# Mutating a nanobody against the Pam3 baseplate plug gp18

The nanobody in this study covers a patch of strands and loops, mostly near the N-terminus of its target, the cyanophage baseplate Pam3 plug gp18 domain-containing protein. The patch offers small hydrophobic side chains, a tyrosine, a glutamate and exposed backbone.

The target sequence: MATTFYEVPLSGAPQTFSASINGTTYNLRFTYQNVDQGGWVLDIADASGNAIVQGIPLVTGADLLAQYGYLGLGAGLFVTTDGDPDAVPTFDNLGTTSHLYVAITT

The starting nanobody: DVQLVESGGGLVQAGGSLRLSCAASGFTFSNNAMYWGRQAPGKGREWVSGIQDDGKRTAYASSVKGRFTISRDNAKNTLYLQMNNLKPEDTALYYCVKDKRDTNILVLGPADLDYWGQGTQVTVSS

Predicted starting complex, target first:
């Protein structure tokens, strides 16, 4: 059993794009909540735009999809930050020193 | 028919660099996401990197991130992989790869990618 990590290509801007993960196309929407407890948030929709999961905060330390195994994506999502594994992504460092990975176990 | 012809492989010392090229024909290159894959001796095929049709989004397996750079020249129908800081574990047959669909949707990680070229051998000595 081996887990391989594939970085989601992101920049420090709110963005939406489509990606294929485990043979299924998803629309990924990244927004930034500019409030006292703000941070990057991920929404996942199917290829037709129907919501699957909304409001996933990009935080370190755990699989972001741990409670969503019933949805059958077959992959985990993990956030890391260079130099401080506990730091959450900031507006400016997403895709540069902070990273989102798709984790696939075969 | 889709044709993918890789070149630029060779023998290189650890820490060295190589640049691979892939000449593509038989489809509209500029409408397709493209990929590099590899197969090390005794192992299965491995997804290495992908690039969207316009070149703006690129993705990498964690094992090569920061050392390899994928790029493309749509005017020349050519895909590139710049490999820096090569390690013995990078030794493999490297393939230019295309999804069976004509699509710019980027496949992240292992998927049914149907068109693989003949490959170009990269050997990294210690």
């Amino acid at each position: 059993m081996a887990t391989t990590f594939y970085e989601v290509p992101l920049s420090g801007a709110p963005q939406t794009f489509s990606a294929s993960i485990n043979g299924t196309t998803y629309n990924l929407r990244f927004t930034y909540q500019n409030v006292d407890q703000g941070g990057w948030v991920l929404d996942i929709a199917d290829a037709s735009g129907n919501a699957i999961v909304q409001g996933i905060p990009l935080v370190t330390g755990a699989d972001l999809l741990a409670q969503y195994g019933y949805l059958g994506l077959g992959a985990g999502l993990f956030v890391t930050t260079d130099g401080d594994p506990d730091a959450v992504p900031t507006f400016d460092n997403l895709g540069t020193t902070s990273h989102l990975y798709v984790a696939i176990t075969t | 028919d889709v044709q993918l012809v890789e070149s630029g492989g060779g023998l290189v010392q650890a820490g060295g660099s190589l640049r691979l090229s892939c000449a593509a024909s038989g489809f509209t290159f500029s409408n397709n996401a493209m990929y590099w894959g590899r197969q090390a001796p005794g192992k299965g095929r491995e997804w290495v990197s992908g690039i969207q049709d316009d070149g703006k989004r690129t993705a990498y397996a964690s094992s090569v991130k920061g050392r390899f750079t994928i790029s493309r020249d749509n005017a020349k129908n050519t895909l590139y992989l710049q490999m820096n800081n090569l390690k013995p574990e990078d030794t493999a047959l490297y393939y230019c790869v295309k999804d069976k669909r004509d699509t710019n949707i980027l496949v992240l990680g292992p998927a049914d990618l149907d068109y693989w070229g003949q490959g170009t051998q990269v050997t990294v000595s210690s």

Numbering runs sequentially along each chain, without an antibody scheme. All structures and binding outcomes here are computed, and none has been tested by experiment.

At the start, the nanobody's CDR3 lies along target Ser18 to Ser20, its CDR2 meets target Pro9, and its framework reaches target Phe5 to Glu7. Each candidate mutates the nanobody and is compared with the parent, the best design so far.

1. What does Ile105Gln + Leu106Trp do? Ile105 rests on target Ser18, Ala19 and Thr25, while Leu106 touches target Pro9 and shares a backbone hydrogen bond with target Ser20. Predicted binding is greatly reduced, and no reliable pose emerges. Added polarity at 105 or bulk at 106 could be responsible.

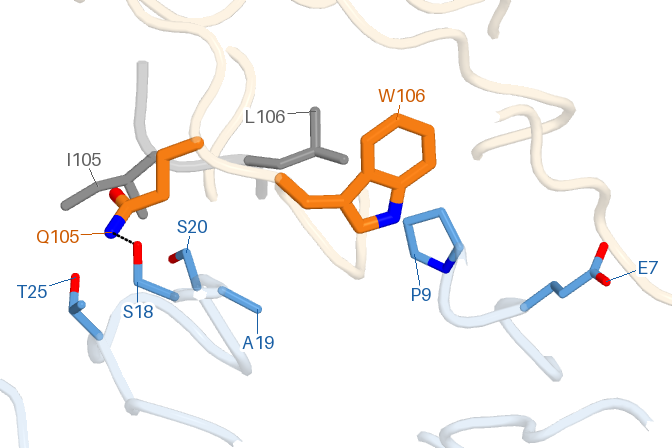
Ile105Gln + Leu106Trp near target Pro9, Ser18 and Ser20, with old side chains gray, new ones orange and target residues blue. Each close-up shows one of several predicted models, with close polar atoms joined by dashes; the description keeps to bonds found in a majority of the models.

2. How does Leu108Phe + Gly109Ser fare? Leu108 contacts target Val8 and Ala19 and bonds to the backbone of target Ser20; Gly109 grazes target Tyr6. The pair sharply reduces predicted binding and leaves the placement uncertain. Both residues grow, so crowding is plausible.

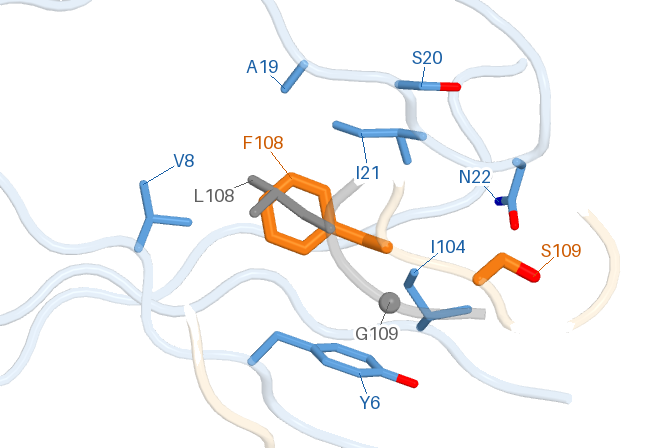
Leu108Phe + Gly109Ser beside target Tyr6, Val8 and Ala19.

3. What follows from Arg57Leu + Gly109Phe? Arg57 lies against target Pro9 and Phe17, hydrogen bonding to the Pro9 backbone and to Gln15, while Gly109 skims target Tyr6. Predicted binding is much reduced, with no dependable pose. Leucine cannot make arginine's side-chain hydrogen bonds, and phenylalanine may not fit at 109.

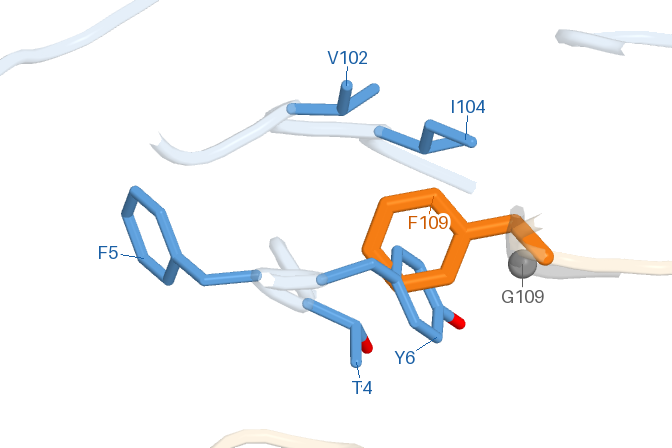
Gly109Phe near target Tyr6 and Ile104, overlaid on the parent's pose.

4. What about Arg57Trp + Thr58Leu? This replaces the same arginine and a neighbor that only brushes target Pro9. Predicted binding is reduced, and the complex cannot be placed confidently. Losing arginine's polar reach may matter, though the pair obscures the cause.

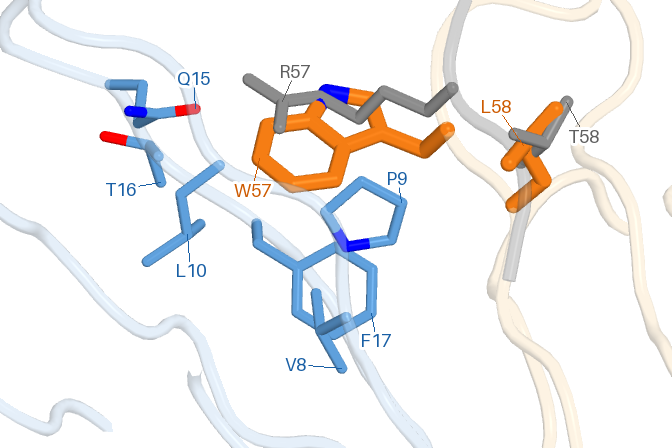
Arg57Trp + Thr58Leu near target Pro9, Gln15 and Phe17.

5. Where does Arg57Ala + Ile105Val lead? It shortens the side chains meeting target Pro9 and Gln15 on one side and target Ser18, Ala19 and Thr25 on the other. The result is reduced predicted binding and an unresolved pose, perhaps because less surface is covered.

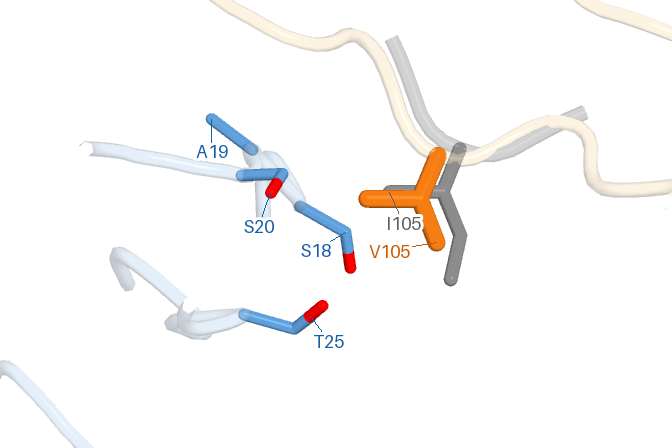
Ile105Val beside target Ser18, Ala19 and Thr25.

6. How does the loop respond to Val107Phe + Pro110Ala? Val107 sits against target Ser20, and Pro110 against target Tyr6. Predicted binding is heavily reduced. With no trustworthy pose, extra bulk and a looser backbone both remain possible explanations.

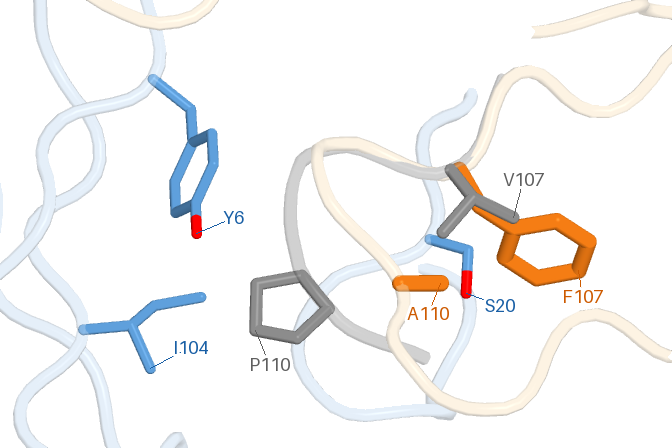
Val107Phe + Pro110Ala near target Tyr6 and Ser20, overlaid on the parent's pose.

7. What is the effect of Leu108Tyr? The leucine touches target Val8 and Ala19 and pairs with the backbone of target Ser20. Predicted binding is reduced. Tyrosine keeps those contacts and nanobody Asp112 reaches target Gly23, but Arg57 loses its hydrogen bond to target Gln15. The large ring may shift the nanobody's seating.

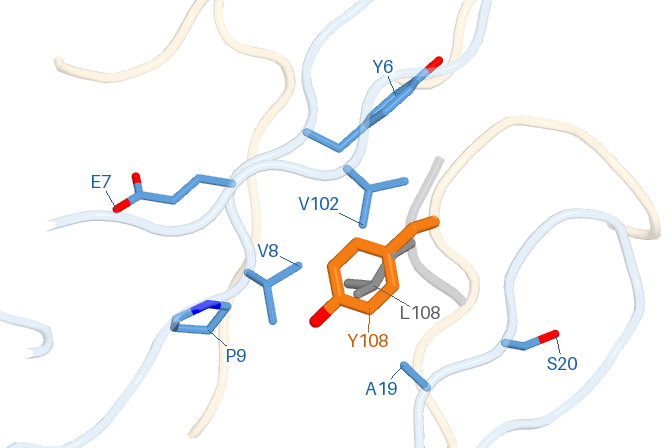
Leu108Tyr among target Val8, Ala19 and Val102.

8. What is the effect of Leu108Ile? Here the leucine against target Val8 and Ala19 gives way to its isomer. Predicted binding is improved, and this candidate becomes the parent. The contacts stay the same and so do not explain the gain. Isoleucine branches next to the backbone and favors extended conformations, which may suit the pairing with target Ser20.

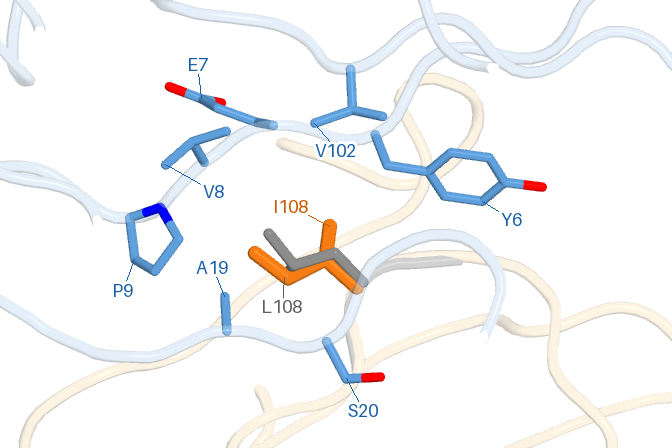
Leu108Ile among target Val8, Ala19 and Val102.

9. Does Lys56Gly make a difference? This CDR2 lysine has no lasting contact with the target. Predicted binding is essentially unchanged, and the parent stays. Glycine makes no steady contact either, suggesting that the side chain contributes little.

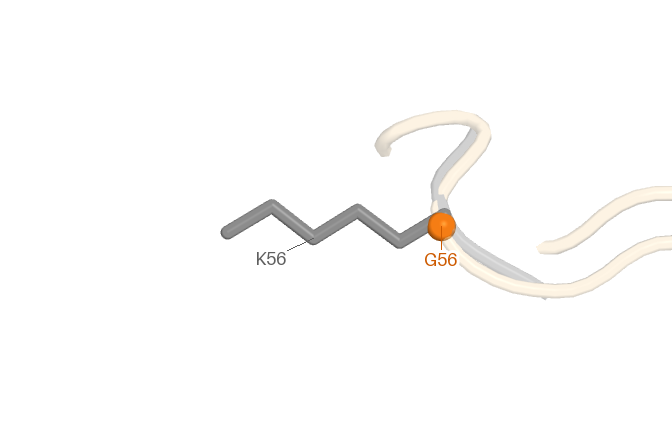
Lys56Gly, with no target residue close enough to draw.

10. What comes of Leu106Ile + Pro110Val? In this parent, Leu106 bonds to the backbone of target Ser20, and Pro110 lies on target Tyr6 and Ile104. Predicted binding is strongly reduced. The backbone bond survives and Asp112 gains one to target Gly23, but Val110 makes no steady contact and Ile108 leaves target Ala19. The loop probably sits less snugly.

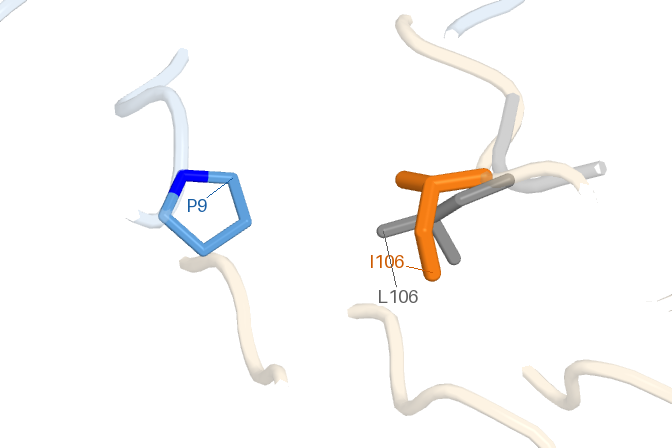
Leu106Ile beside target Pro9.

11. How does Gly109Met + Pro110Trp turn out? Both original residues face target Tyr6 and Ile104, the glycine only lightly. A steep reduction in predicted binding follows, without a credible pose. There may be too little room for this much side chain.

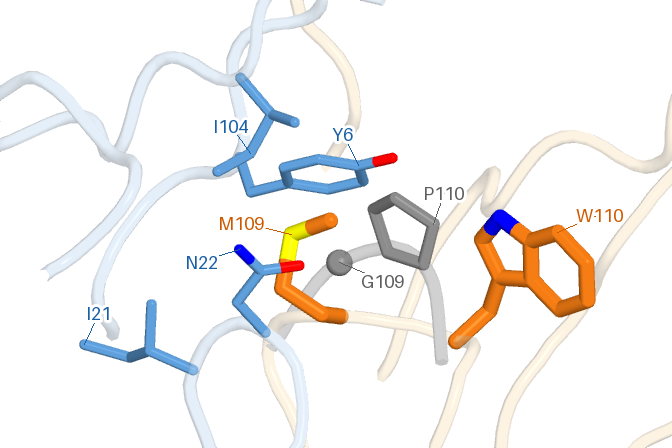
Gly109Met + Pro110Trp near target Tyr6 and Ile104.

12. What happens with Asp99Thr + Leu106Tyr? Asp99 has no steady target contact, and Leu106 offers only its backbone bond to target Ser20. The pair improves predicted binding and is carried forward. Thr99 stays off the target, while Tyr106 packs against target Pro9 and bonds to the backbones of both Ser18 and Ser20. Arg57 trades its bond to target Pro9 for contact with Leu10, and the framework shifts around target Tyr6 and Glu7. Aromatic rings stack well on proline, so tyrosine is the likelier contributor, though this pair cannot establish that.

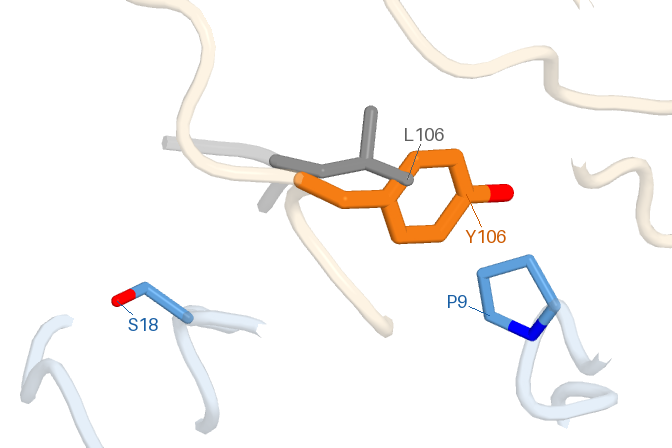
Leu106Tyr with target Pro9 and Ser18.

13. What does Pro110Leu + Asp112Gly bring? Pro110 rests on target Tyr6, and Asp112 just reaches target Ser20 and Gly23. Predicted binding is improved, making this the new parent. Leu110 only grazes Tyr6, and Gly112 has no steady contact. However, Ile108 exchanges target Val8 for Tyr6, and nanobody Gln52 meets target Pro9. A more flexible loop may settle differently, but neither mutation can be credited alone.

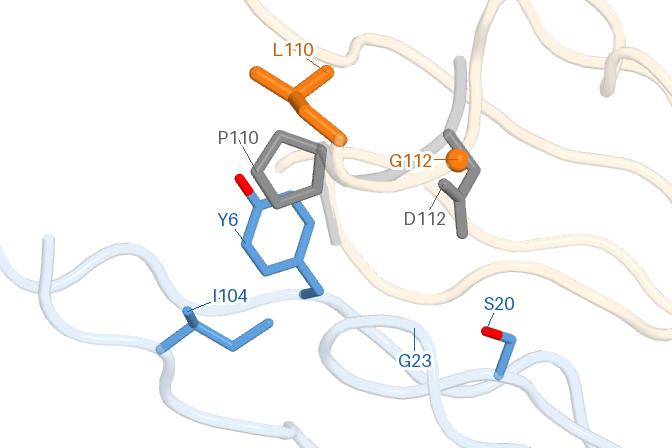
Pro110Leu + Asp112Gly near target Tyr6, Ser20 and Gly23.

14. What if Ile108Leu restores the original residue? Ile108 now nestles among target Tyr6, Ala19, Ile21 and Val102 while bonding to the Ser20 backbone. Predicted binding is greatly reduced, and the pose becomes uncertain. As in candidate 8, side-chain shape appears to matter beyond hydrophobicity.

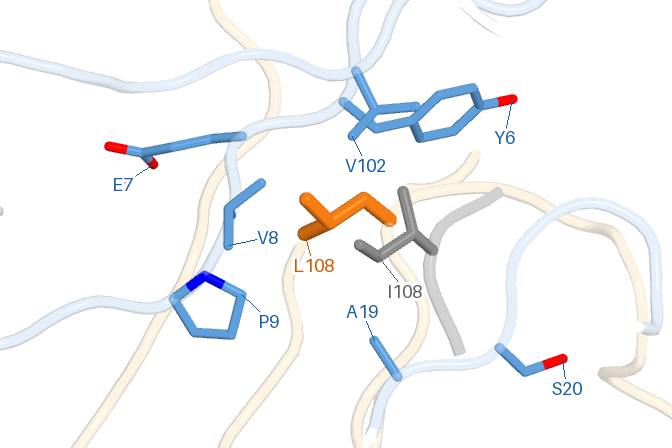
Ile108Leu near target Tyr6, Ala19 and Val102, overlaid on the parent's pose.

15. How does Arg101Asp + Tyr106Leu compare? Arg101 has no persistent target contact, whereas Tyr106 covers target Pro9 and pairs with Ser18 and Ser20. Predicted binding is sharply reduced. Asp101 stays clear, and Leu106 keeps only the Ser20 bond. Gln52 and Arg57 stop packing on target Pro9, although Arg57 regains its backbone bond there. Poorer coverage of the proline is a likely cause.

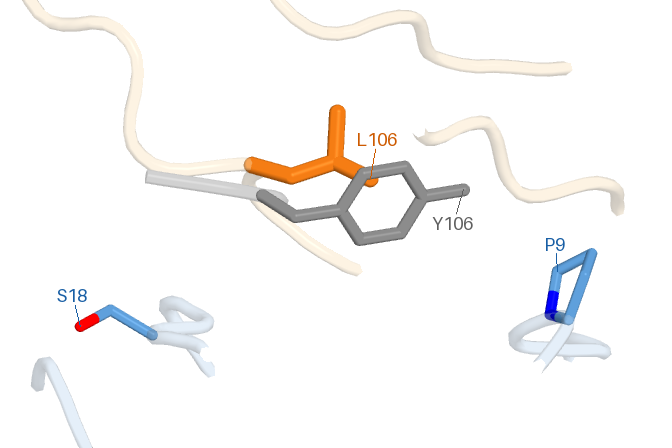
Tyr106Leu with target Pro9 and Ser18.

16. And Tyr106Leu + Ile108Val? These shrink the residue over target Pro9 and the one among target Tyr6, Ala19, Ile21 and Val102. Predicted binding is again much reduced, with no reliable placement. Valine keeps isoleucine's branching but may fill less space; its own effect cannot be separated here.

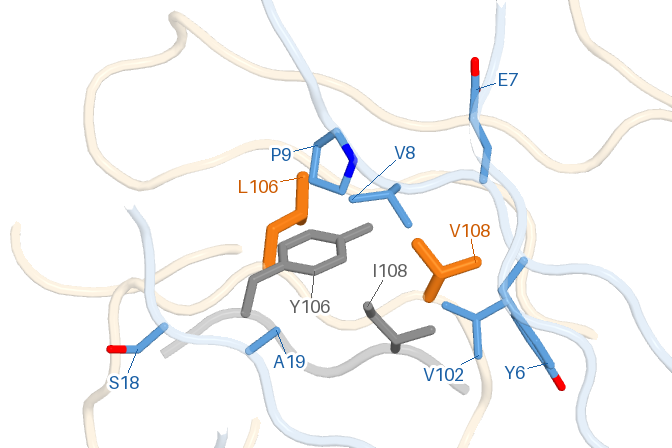
Tyr106Leu + Ile108Val near target Pro9, Ala19 and Val102, overlaid on the parent's pose.

17. What does Tyr106Leu do alone? Only the tyrosine against target Pro9, Ser18 and Ser20 changes. It reduces predicted binding severely and leaves no convincing pose. This isolates the tyrosine's importance in this parent, plausibly because its ring steadies the loop on the proline.

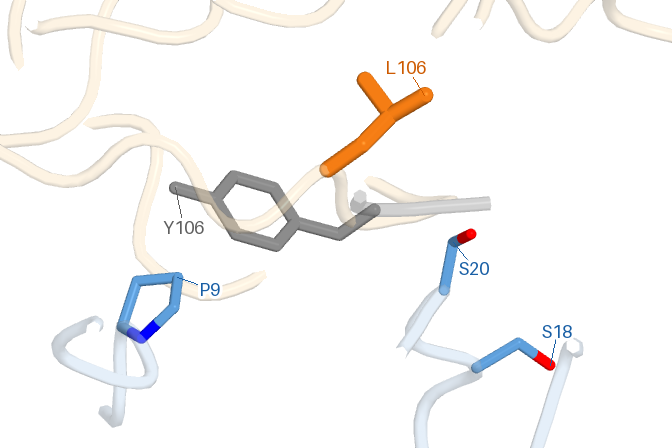
Tyr106Leu near target Pro9, Ser18 and Ser20.

18. What results from Val107Ile + Gly109Ser? Val107 lightly touches target Ser20, and Gly109 skims target Tyr6 and Ile104. Predicted binding is greatly reduced, and the pose is unresolved. The loop may need glycine's small size or backbone freedom, though position 109 is never changed alone.

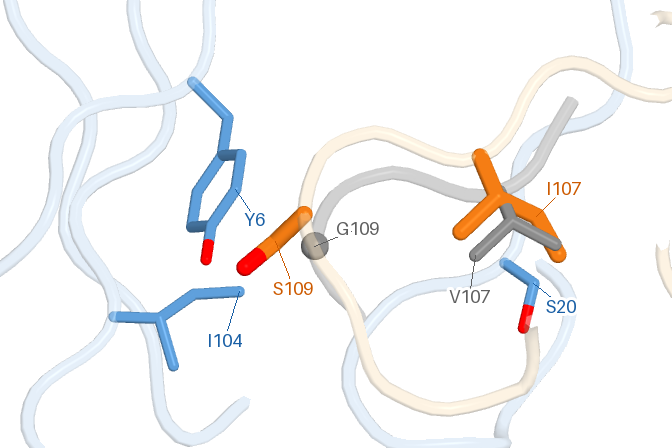
Val107Ile + Gly109Ser near target Tyr6, Ser20 and Ile104, overlaid on the parent's pose.

19. What does Arg57Trp do by itself? Arg57 runs along target Pro9, Leu10 and Ser11 and hydrogen bonds to Gln15. The swap leaves predicted binding far reduced. Tryptophan retains only Pro9, and Gln52 loses its own contact there. A rigid ring apparently cannot replace a long, flexible chain with a polar tip.

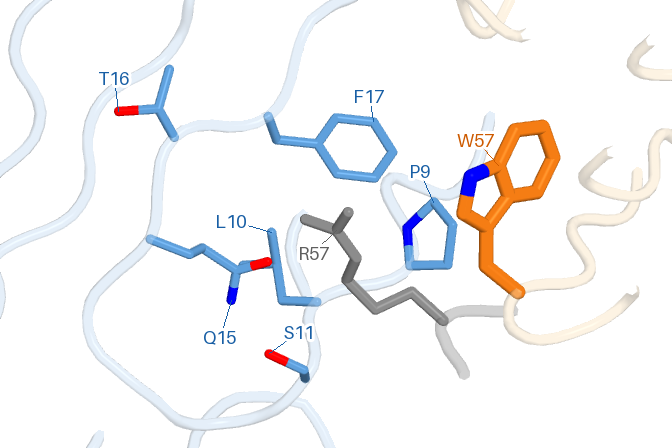
Arg57Trp near target Pro9, Leu10, Ser11 and Gln15.

The best design is candidate 13, carrying Asp99Thr + Leu106Tyr + Leu108Ile + Pro110Leu + Asp112Gly. Its modelled interface is confident, and its predicted binding is greatly improved over the start.

The final nanobody: DVQLVESGGGLVQAGGSLRLSCAASGFTFSNNAMYWGRQAPGKGREWVSGIQDDGKRTAYASSVKGRFTISRDNAKNTLYLQMNNLKPEDTALYYCVKTKRDTNIYVIGLAGLDYWGQGTQVTVSS

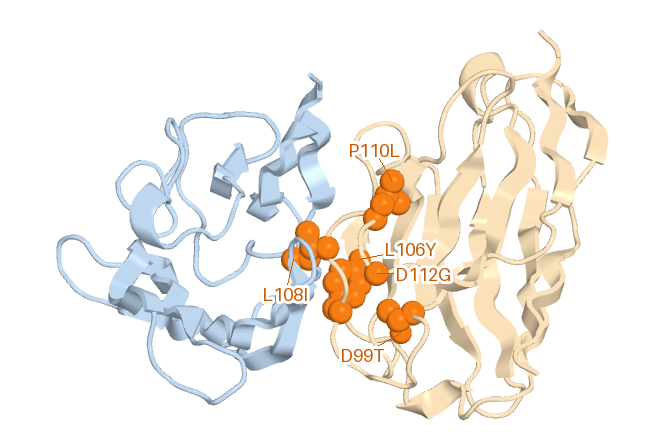
The final complex, with the target pale blue, the nanobody pale orange and mutated side chains as orange spheres.

For this target, the predictions favor a CDR3 that pairs with the backbone of target Ser18 and Ser20. On the nanobody, they favor tyrosine at 106 over target Pro9, isoleucine at 108 in the hydrophobic patch around target Ala19, and arginine at 57 reaching target Gln15. Ile105 adds packing, while framework Trp47 meets target Tyr6 and Lys65 forms a salt bridge with target Glu7, though these are not tested individually.

The predictions argue against leucine at 106, leucine or tyrosine at 108, and tryptophan at 57. More tentatively, since the evidence comes from pairs, they favor keeping Val107 and Gly109 and taking Leu110 together with Gly112.